Side-chain replacements in a minibinder against a bacterial glutamate dehydrogenase

The target is a bacterial NAD-specific glutamate dehydrogenase, or possibly one domain of it. The enzyme interconverts glutamate and 2-oxoglutarate.

Target sequence: MGGSLGRTEATGYGVVFAIREALKRKGIDIKSTTLAIQGFGNVAQHAVERFTGYGGRVVAVSCWDQKDKVSYTYRKKDGIDLQFLRSITDKFGTVSAEKATASGYEKLPGDAWIETEADILVPAALENQINGENAKKIHSRVKLLAEGANGPTVPEADEVIKQRGIYLVPDFLCNAGGVTCSYFEQVQNNMNYYWEKDEVLTKLDTKMTNAFHAVADMAEKHNAYMRDAAYMIAIERVAKSAQLRGLV

The site is a mostly helical surface, addressed here by a 92-residue minibinder.

Starting binder: EKISAEELKERVKKFIKEQKKKKKKGEPFNAKELIKLAKQVVELLIEAYENNDDGDIHEAVDAAKEFLKQLLELLGGDDDDDDDRIILFIFF

A model of the two together, with the target as the first chain:
Amino acid sequence: MGGSLGRTEATGYGVVFAIREALKRKGIDIKSTTLAIQGFGNVAQHAVERFTGYGGRVVAVSCWDQKDKVSYTYRKKDGIDLQFLRSITDKFGTVSAEKATASGYEKLPGDAWIETEADILVPAALENQINGENAKKIHSRVKLLAEGANGPTVPEADEVIKQRGIYLVPDFLCNAGGVTCSYFEQVQNNMNYYWEKDEVLTKLDTKMTNAFHAVADMAEKHNAYMRDAAYMIAIERVAKSAQLRGLV
Amino acid sequence: EKISAEELKERVKKFIKEQKKKKKKGEPFNAKELIKLAKQVVELLIEAYENNDDGDIHEAVDAAKEFLKQLLELLGGDDDDDDDRIILFIFF
């Protein structure tokens, strides 16, 4: 009953907070970047909203079509319009291909989001979508892979991503907004005091920012792949927690 | 002090097996050994990257993944909670 405000936005906004911080570390202005995202569910739509709100441009989304039983990528170089796409999405989550193409969208095969010319690639729908073969097809412009879905990249693809020099924001860091807000809900319930939405989202931003830079600092210190650095941080924090509790 | 990824994996397996027996009996887990293993796993990863040896990196990553997977199983979460717990350790 006493859930947290901001919970709906949390995961998708969190993805973009992590992207923002990654771009800052690379010295890249978010307003000059483009993004391609797989998915058009809750996470994807909030990520599009927040990224666009920072002045970035989303050029592709991928959406399941319930009638055709396949996914399509809808691409528009000058930027997708979230409100328009939502207005032509039916109750089953299917984007009207006819209305999209009439408004200048390209209708492409479902996996075309992978090959899209963009600075940032965001798998935000399904696990195991990036494999050893299609990771080679990621456009050469892509600088950042931000994993908005759980397990979207298979282990063999990690080697390709490393070799290509694509900066990774790993899934349990990148999509952590929902779990973080669930923790905030527990805190609020224990206090019997509920924060305003802006306060929840500011606290989420702070936690996402701090966690991202802890992992990124570990990765830079040891010249480690970001996914591996995230494991290092997690393992170190388990050990520190046990030590601080006075174990003998 | 320094051990191979293979030996570390074996020590982790033995540790988890022993802690499962303790959990079954209602006994507290061995936190001292947990800390020791965790430090060894992190050191293995750090050393592999410092040596820039892809084979050693792969083995160290496997050991780290196995450590976390087995630890999360020991702590009693279902599979859907495993990612949540890793997230919480990173963030809090």

The binder's second and third helices lie along the target from His222 to Leu247. Its fourth helix and final residue reach a largely nonpolar region that includes the target's Phe172, Ala176, Val179 and Tyr183. Throughout, residues numbered up to 92 are the binder's, and all higher numbers are the target's.

Every verdict on binding rests on a prediction of the interface, so structures and outcomes alike are computed, not measured. Each round alters the template, the best design so far, and is compared with it.

Round 1. With alanine in place of Ile35, predicted affinity increases. The branched isoleucine in the second helix rests against the target's Gln243, whereas alanine only grazes it. Since less contact does better, a reasonable inference is that space is tight here and a methyl group lets the helix settle more comfortably. The Ala35 design becomes the template.

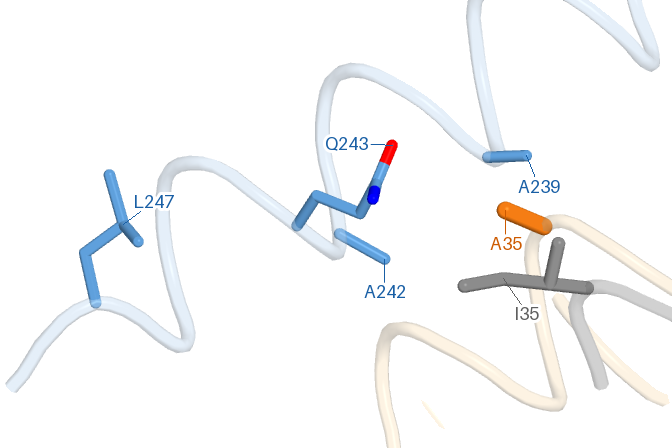
Alanine in place of Ile35, near Ala239, Ala242, Gln243 and Leu247, with the old side chain gray, the new one orange and target residues blue. Dashes in these pictures mark polar contacts in a single prediction; the description keeps to bonds found in a majority of the models.

Round 2. Valine in place of Phe89, in the fourth helix, leaves predicted affinity essentially unchanged. Phenylalanine lies against the target's Ala234. Valine keeps that contact and adds Arg237 and Val238, while the binder's Leu68 also reaches Ala234. A smaller nonpolar group apparently serves as well as the ring, but the added contacts bring no clear benefit. The template keeps Phe89.

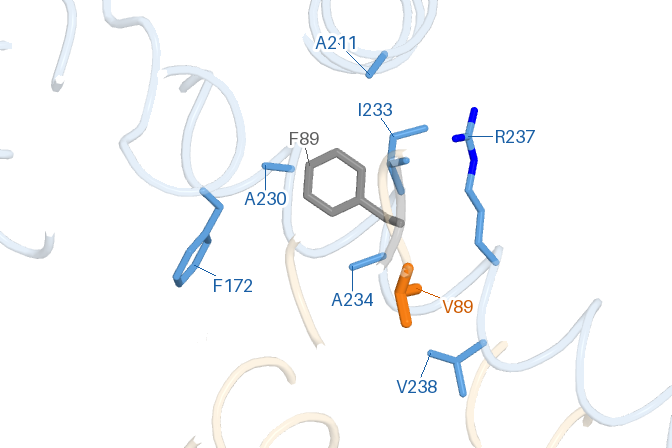
Valine in place of Phe89, with target residues including Ala234, Arg237 and Val238.

Round 3. Asparagine takes the place of Ile46, and the predicted effect is strongly negative. Isoleucine in the second helix covers the target's His222 and Met232. Asparagine stays against His222 and forms a hydrogen bond to it, but leaves Met232. Despite small gains elsewhere, Val42 also loses Met232, Phe67 loses Ile235, and Tyr49 loses its hydrogen bond to the backbone of Tyr225. A polar amide probably suits this nonpolar cluster poorly and unsettles its neighbors. Ile46 stays.

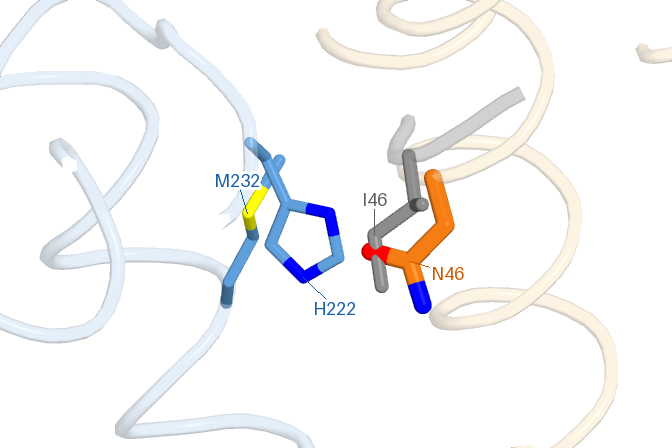
Asparagine in place of Ile46, beside the target's His222 and Met232.

Round 4. For methionine in place of Leu88, the predicted effect is positive. In the current template, this fourth-helix leucine has no stable contact with the target. Methionine lies against both Val179 and Tyr183, probably because its longer, flexible chain can bring nonpolar surface to the aromatic ring. Nearby, Asp83 gains contact with Phe172 and Ile90 with Ala230, although Ile46 slips off Met232. Met88 joins Ala35 in the template.

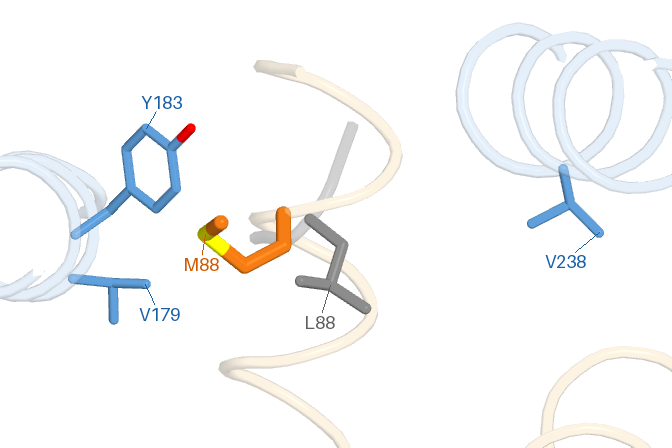
Methionine in place of Leu88, with the target's Val179, Tyr183 and Val238.

Round 5. When isoleucine stands in place of Phe92, the binder's last residue, predicted affinity decreases. The phenyl ring sits against the target's Thr180, Tyr183 and Lys207. Isoleucine leaves all of them and merely brushes Arg245, and Asp83, Phe89 and Ile90 each lose some packing. Nonpolar character alone seems insufficient: the broad ring may be needed to hold the end of the chain in position. The template retains Phe92.

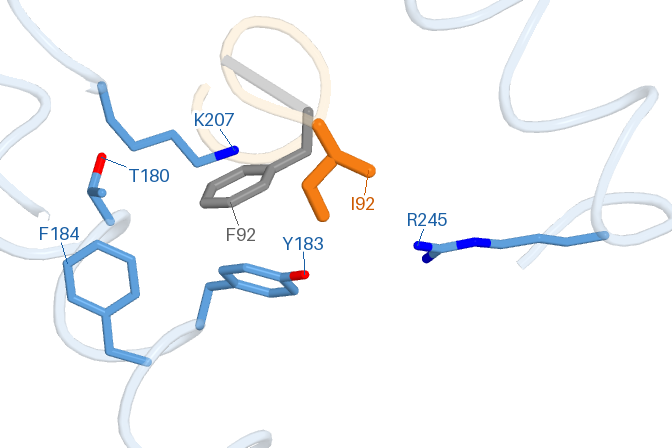
Isoleucine in place of Phe92, with the target's Thr180, Tyr183, Phe184, Lys207 and Arg245.

Round 6. Leucine goes in place of Tyr49, Ile90 and Phe91 together, and predicted affinity decreases sharply. The variant has no reliably modelled position on the target, so only the old contacts can be read. Tyr49 lies against Asn223, Ala224, Asp228 and Met232, with hydrogen bonds to Asp228 and the Tyr225 backbone. Ile90 meets Phe172, Ala230 and Ala234, and its backbone bonds to Arg237. Phe91 fits among Leu173, Ala176, Lys207, Met208 and Ala211. Leucine lacks tyrosine's hydroxyl and differs in shape from each original, but the loss cannot be assigned to any one replacement. None is kept.

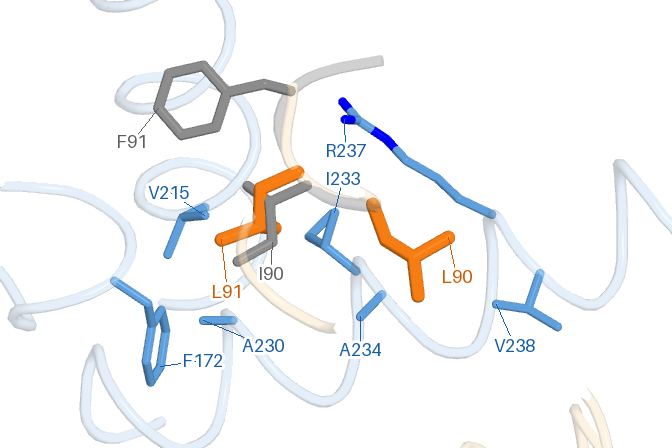
Leucine in place of Phe91 and Ile90, with target residues including Phe172, Ala230, Ala234 and Arg237.

Round 7. Glutamine in place of Ile90 has a negative predicted effect. It gives up isoleucine's packing against the target's Phe172, Ala230 and Ala234, as well as the backbone hydrogen bond to Arg237, and lies against Tyr183 instead. The binder shifts, gaining some contacts through its second and third helices while Asp83 and Asp84 lose theirs with Phe172 and Val179. The likely cause is that an amide finds little to bond with in isoleucine's nonpolar recess. Ile90 remains.

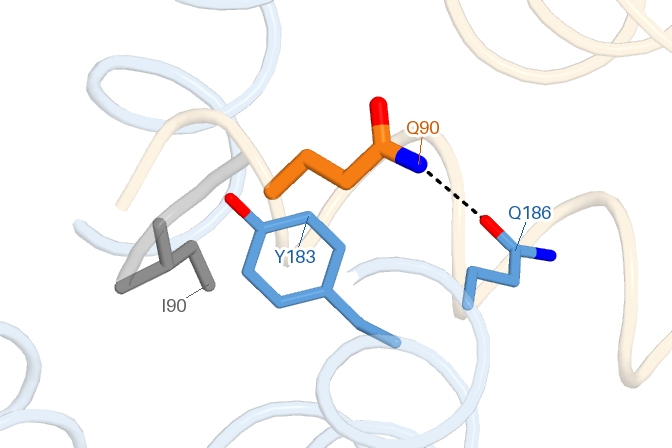
Glutamine in place of Ile90, near the target's Tyr183 and Gln186, with the old binder laid onto the new pose.

Round 8. With arginine in place of Lys65, in the third helix, predicted affinity decreases. Both side chains lie against the target's Tyr231, and arginine adds a hydrogen bond to it. The contacts do not explain the decline, but they show that an extra modelled hydrogen bond need not improve a design. The template keeps its lysine.

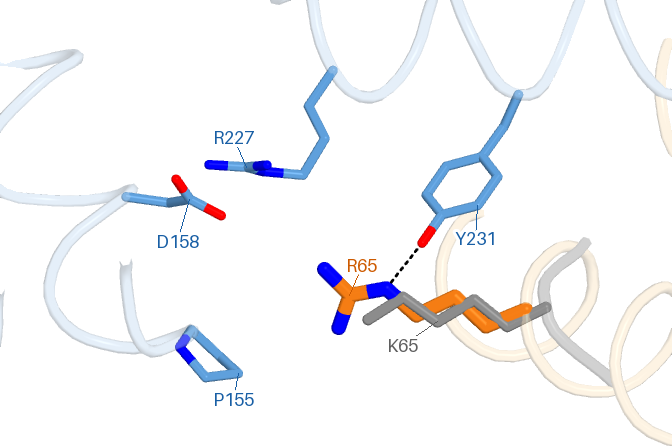
Arginine in place of Lys65, with the target's Pro155, Asp158, Arg227 and Tyr231.

Round 9. This round puts isoleucine in place of Leu71, methionine in place of Ile86 and valine in place of Ile87, and the combined predicted effect is negative. At position 71, firm contact with the target's Val238 becomes marginal. Met86 keeps Phe172 and extends to Tyr231 and Ala234, while Val87 retains isoleucine's partners Phe172, Ala176 and Val179. Meanwhile Phe89 loses Ala234, Ile90 loses Ala230 and Asp83 loses Phe172. Methionine may displace its neighbors, or the looser fit at Val238 may matter; the round cannot separate these causes. The template is unchanged.

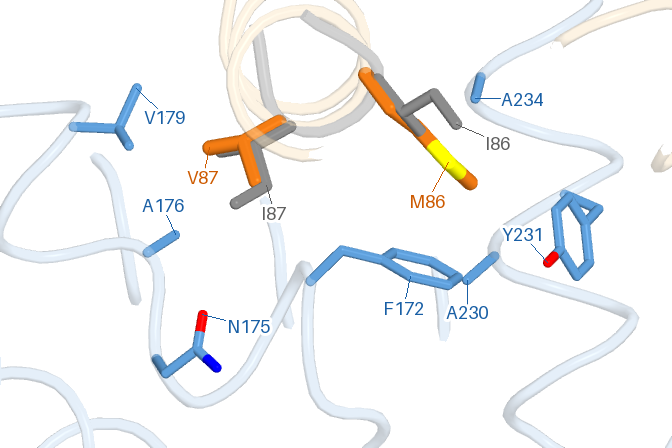
Valine in place of Ile87 and methionine in place of Ile86, with target residues including Phe172, Ala176, Val179, Tyr231 and Ala234.

Round 10. Glutamine is tried in place of Met88, and predicted affinity decreases. The packing against the target's Val179 and Tyr183 dwindles to a faint touch on Val179. Glutamine is about as long as methionine but polar, while the earlier leucine is nonpolar but shorter. Together they suggest that this position needs both reach and a nonpolar tip. Met88 is retained.

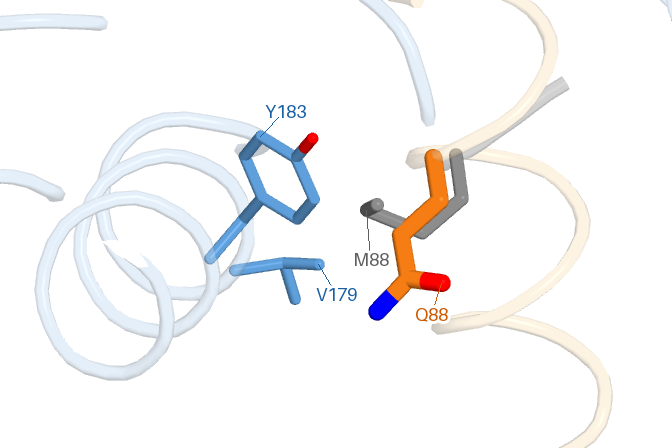
Glutamine in place of Met88, beside the target's Val179 and Tyr183.

Round 11. With tyrosine in place of Ala31, arginine in place of Asp83 and leucine in place of Phe89, the predicted effect is positive. Tyr31 keeps alanine's contact with the target's Ala242 and extends to Arg245. Asp83 only rests on Phe172, whereas Arg83 also forms a salt bridge with Asp171 and hydrogen bonds to Asn150 and Asn175. Leu89 preserves the packing on Ala234 and Val238 and adds a backbone hydrogen bond to Arg237. The second helix also gains contacts, with Leu34 and Ala38 meeting Val238 and Ala35 meeting Ala242. A positive charge beside Asp171 makes chemical sense, but the gain belongs to the replacements as a group. All three enter the template.

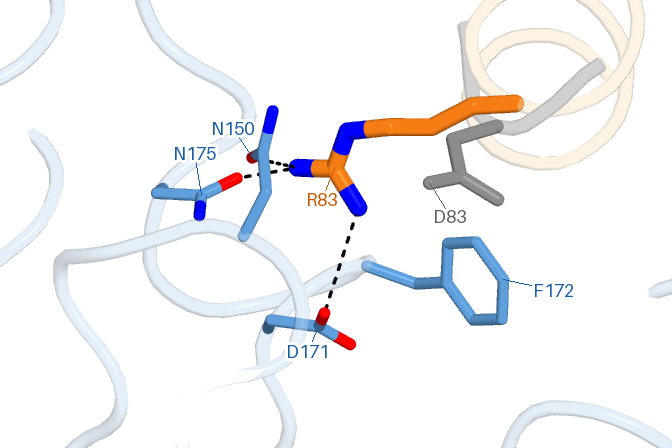
Arginine in place of Asp83, with the target's Asn150, Asp171, Phe172 and Asn175.

Round 12. Lysine in place of His58 is neutral in its predicted effect. Neither side chain at this third-helix position holds a lasting contact with the target, so the added charge presumably has little to act on. His58 stays.

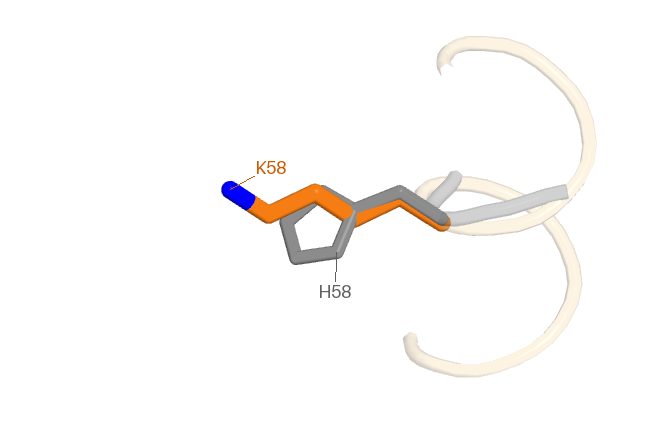
Lysine in place of His58, with no target residue close enough to be drawn.

Round 13. When lysine takes the place of Asp78, predicted affinity holds about level. The position lies in a loop and makes no persistent target contact with either residue, which probably explains why even a charge reversal matters so little. The template keeps Asp78.

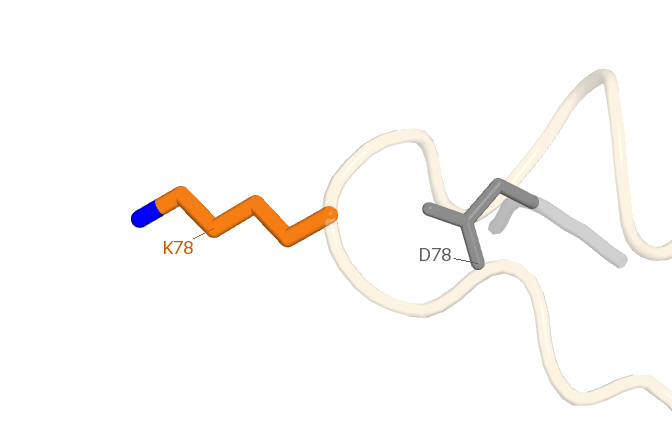
Lysine in place of Asp78, with the old binder laid onto the new pose and no target residue close enough to be drawn.

Round 14. Isoleucine in place of Phe91 makes little difference to predicted affinity. The ring touches the target's Leu173, Ala176, Lys207, Met208 and Ala211, whereas isoleucine keeps only Ala176. Elsewhere, His58 gains a hydrogen bond to Glu159, though whether this compensates is unknown. The ring evidently contributes less than its many contacts suggest, at least in this template. Phe91 is nevertheless left in place.

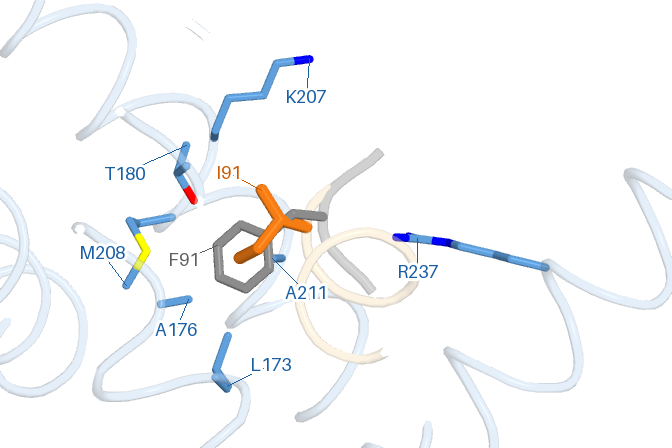
Isoleucine in place of Phe91, with target residues including Leu173, Ala176, Lys207, Met208 and Ala211.

Round 15. For leucine in place of Val42, the predicted effect is negligible. Valine in the second helix lies against the target's Ile235 and Glu236. Leucine keeps Glu236 and exchanges Ile235 for Met232, while Ile90 picks up Ile233. One nonpolar contact seems simply to stand in for another. The template retains Val42.

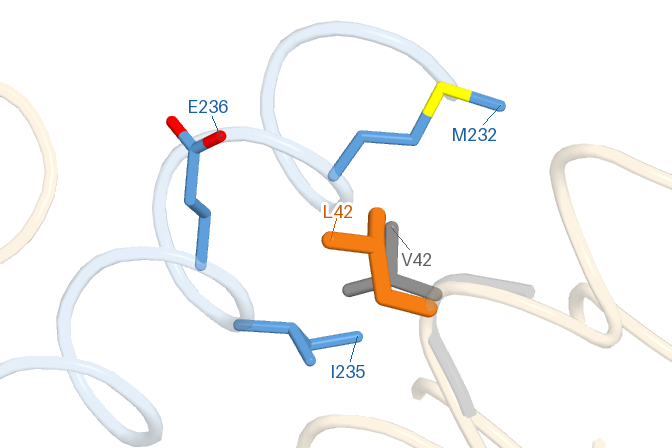
Leucine in place of Val42, with the target's Met232, Ile235 and Glu236.

Round 16. With methionine in place of Ala35, the predicted effect is negative. Alanine now sits against the target's Ala242 and Gln243, whereas methionine meets Ala239. Its neighbors move too: Tyr31 trades Arg245 for Gln243, and Leu34 leaves Val238 and Ala242 for Ala239. As with isoleucine in round 1, a larger side chain appears to keep the helix from its preferred seat. Ala35 remains.

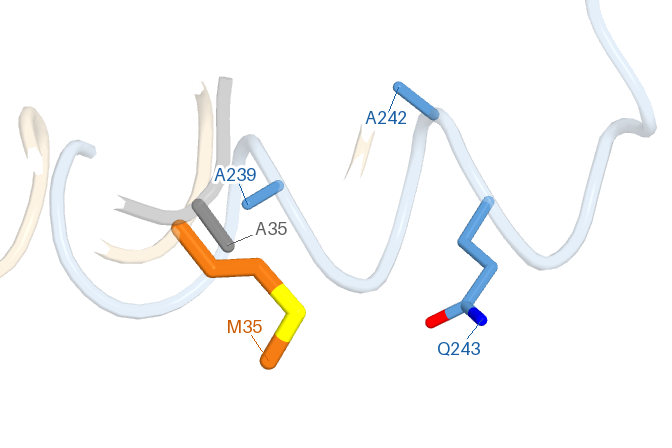
Methionine in place of Ala35, with the target's Ala239, Ala242 and Gln243.

Round 17. Isoleucine goes in place of Val41, and predicted affinity stays about the same. Both branched side chains rest on the target's Ile235 from the second helix. The extra carbon appears to be accommodated without finding a new partner. Val41 is kept.

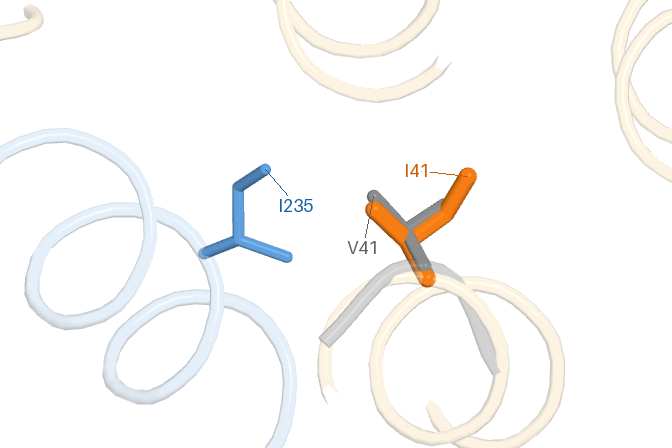
Isoleucine in place of Val41, beside the target's Ile235.

Round 18. Glutamate in place of Lys32, isoleucine in place of Leu45 and phenylalanine in place of Leu89 together have a neutral predicted effect. Glu32 drops lysine's contact with the target's Gly246, and Ile45 keeps leucine's contact with Met232. Phe89 still lies against Ala234 and Val238 but lacks the backbone hydrogen bond to Arg237. Ile46 regains Met232 as Tyr49 loses it, and Ala38 and Phe67 leave Val238. The result fits the tolerance at position 89 seen in round 2, although opposing effects could cancel. The template stands.

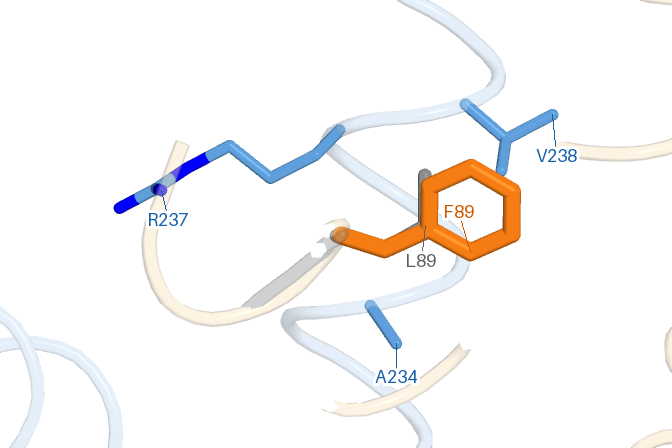
Phenylalanine in place of Leu89, with the target's Ala234, Arg237 and Val238.

The best design overall is the template from round 11, which differs from the start by Tyr31, Ala35, Arg83, Met88 and Leu89. Its predicted affinity is much higher than that of the starting binder, and its interface is modelled with confidence.

Final binder: EKISAEELKERVKKFIKEQKKKKKKGEPFNYKELAKLAKQVVELLIEAYENNDDGDIHEAVDAAKEFLKQLLELLGGDDDDDRDRIIMLIFF

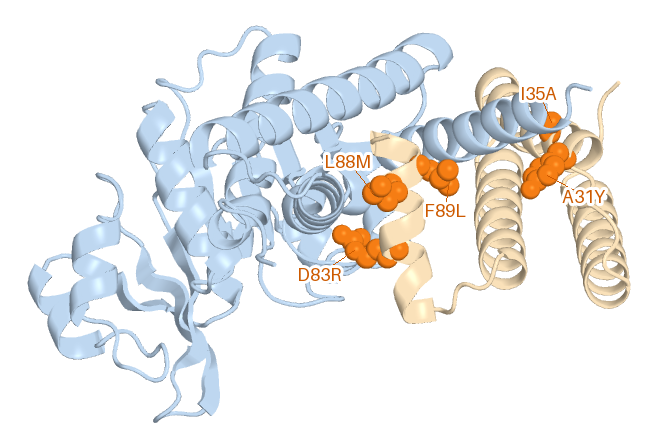
The whole final complex, with the target pale blue, the binder pale orange and the side chains that differ from the start shown as orange spheres.

Against this target, the predictions favor well-fitted nonpolar packing in two regions. Along the target's Met232, Ile235 and Val238, the binder presents Val41, Val42, Leu45, Phe67, Leu68 and Leu71, with room for modest size changes at 41 and 42. Position 46 prefers nonpolar isoleucine beside His222, and position 35 prefers a small residue facing Ala242 and Gln243. Tyr49 supplies hydrogen bonds to Asp228 and the Tyr225 backbone, though it is never tested alone.

At the binder's C-terminal end, the predictions favor a long nonpolar chain at 88 for Val179 and Tyr183, isoleucine at 90 for Phe172, Ala230 and Ala234, and an aromatic ring at 92 for Thr180, Tyr183 and Lys207. Positions 89 and 91 each accept a smaller nonpolar residue. Arginine at 83, facing Asp171, and tyrosine at 31, facing Arg245, are favored as part of a set with Leu89.

The predictions disfavor polar amides at 46, 88 and 90, bulk at 35, isoleucine at 92, arginine at 65, and the combined replacements of rounds 6 and 9. Adding positive charge at 58 or 78, where the binder makes no stable contact with the target, brings no predicted gain.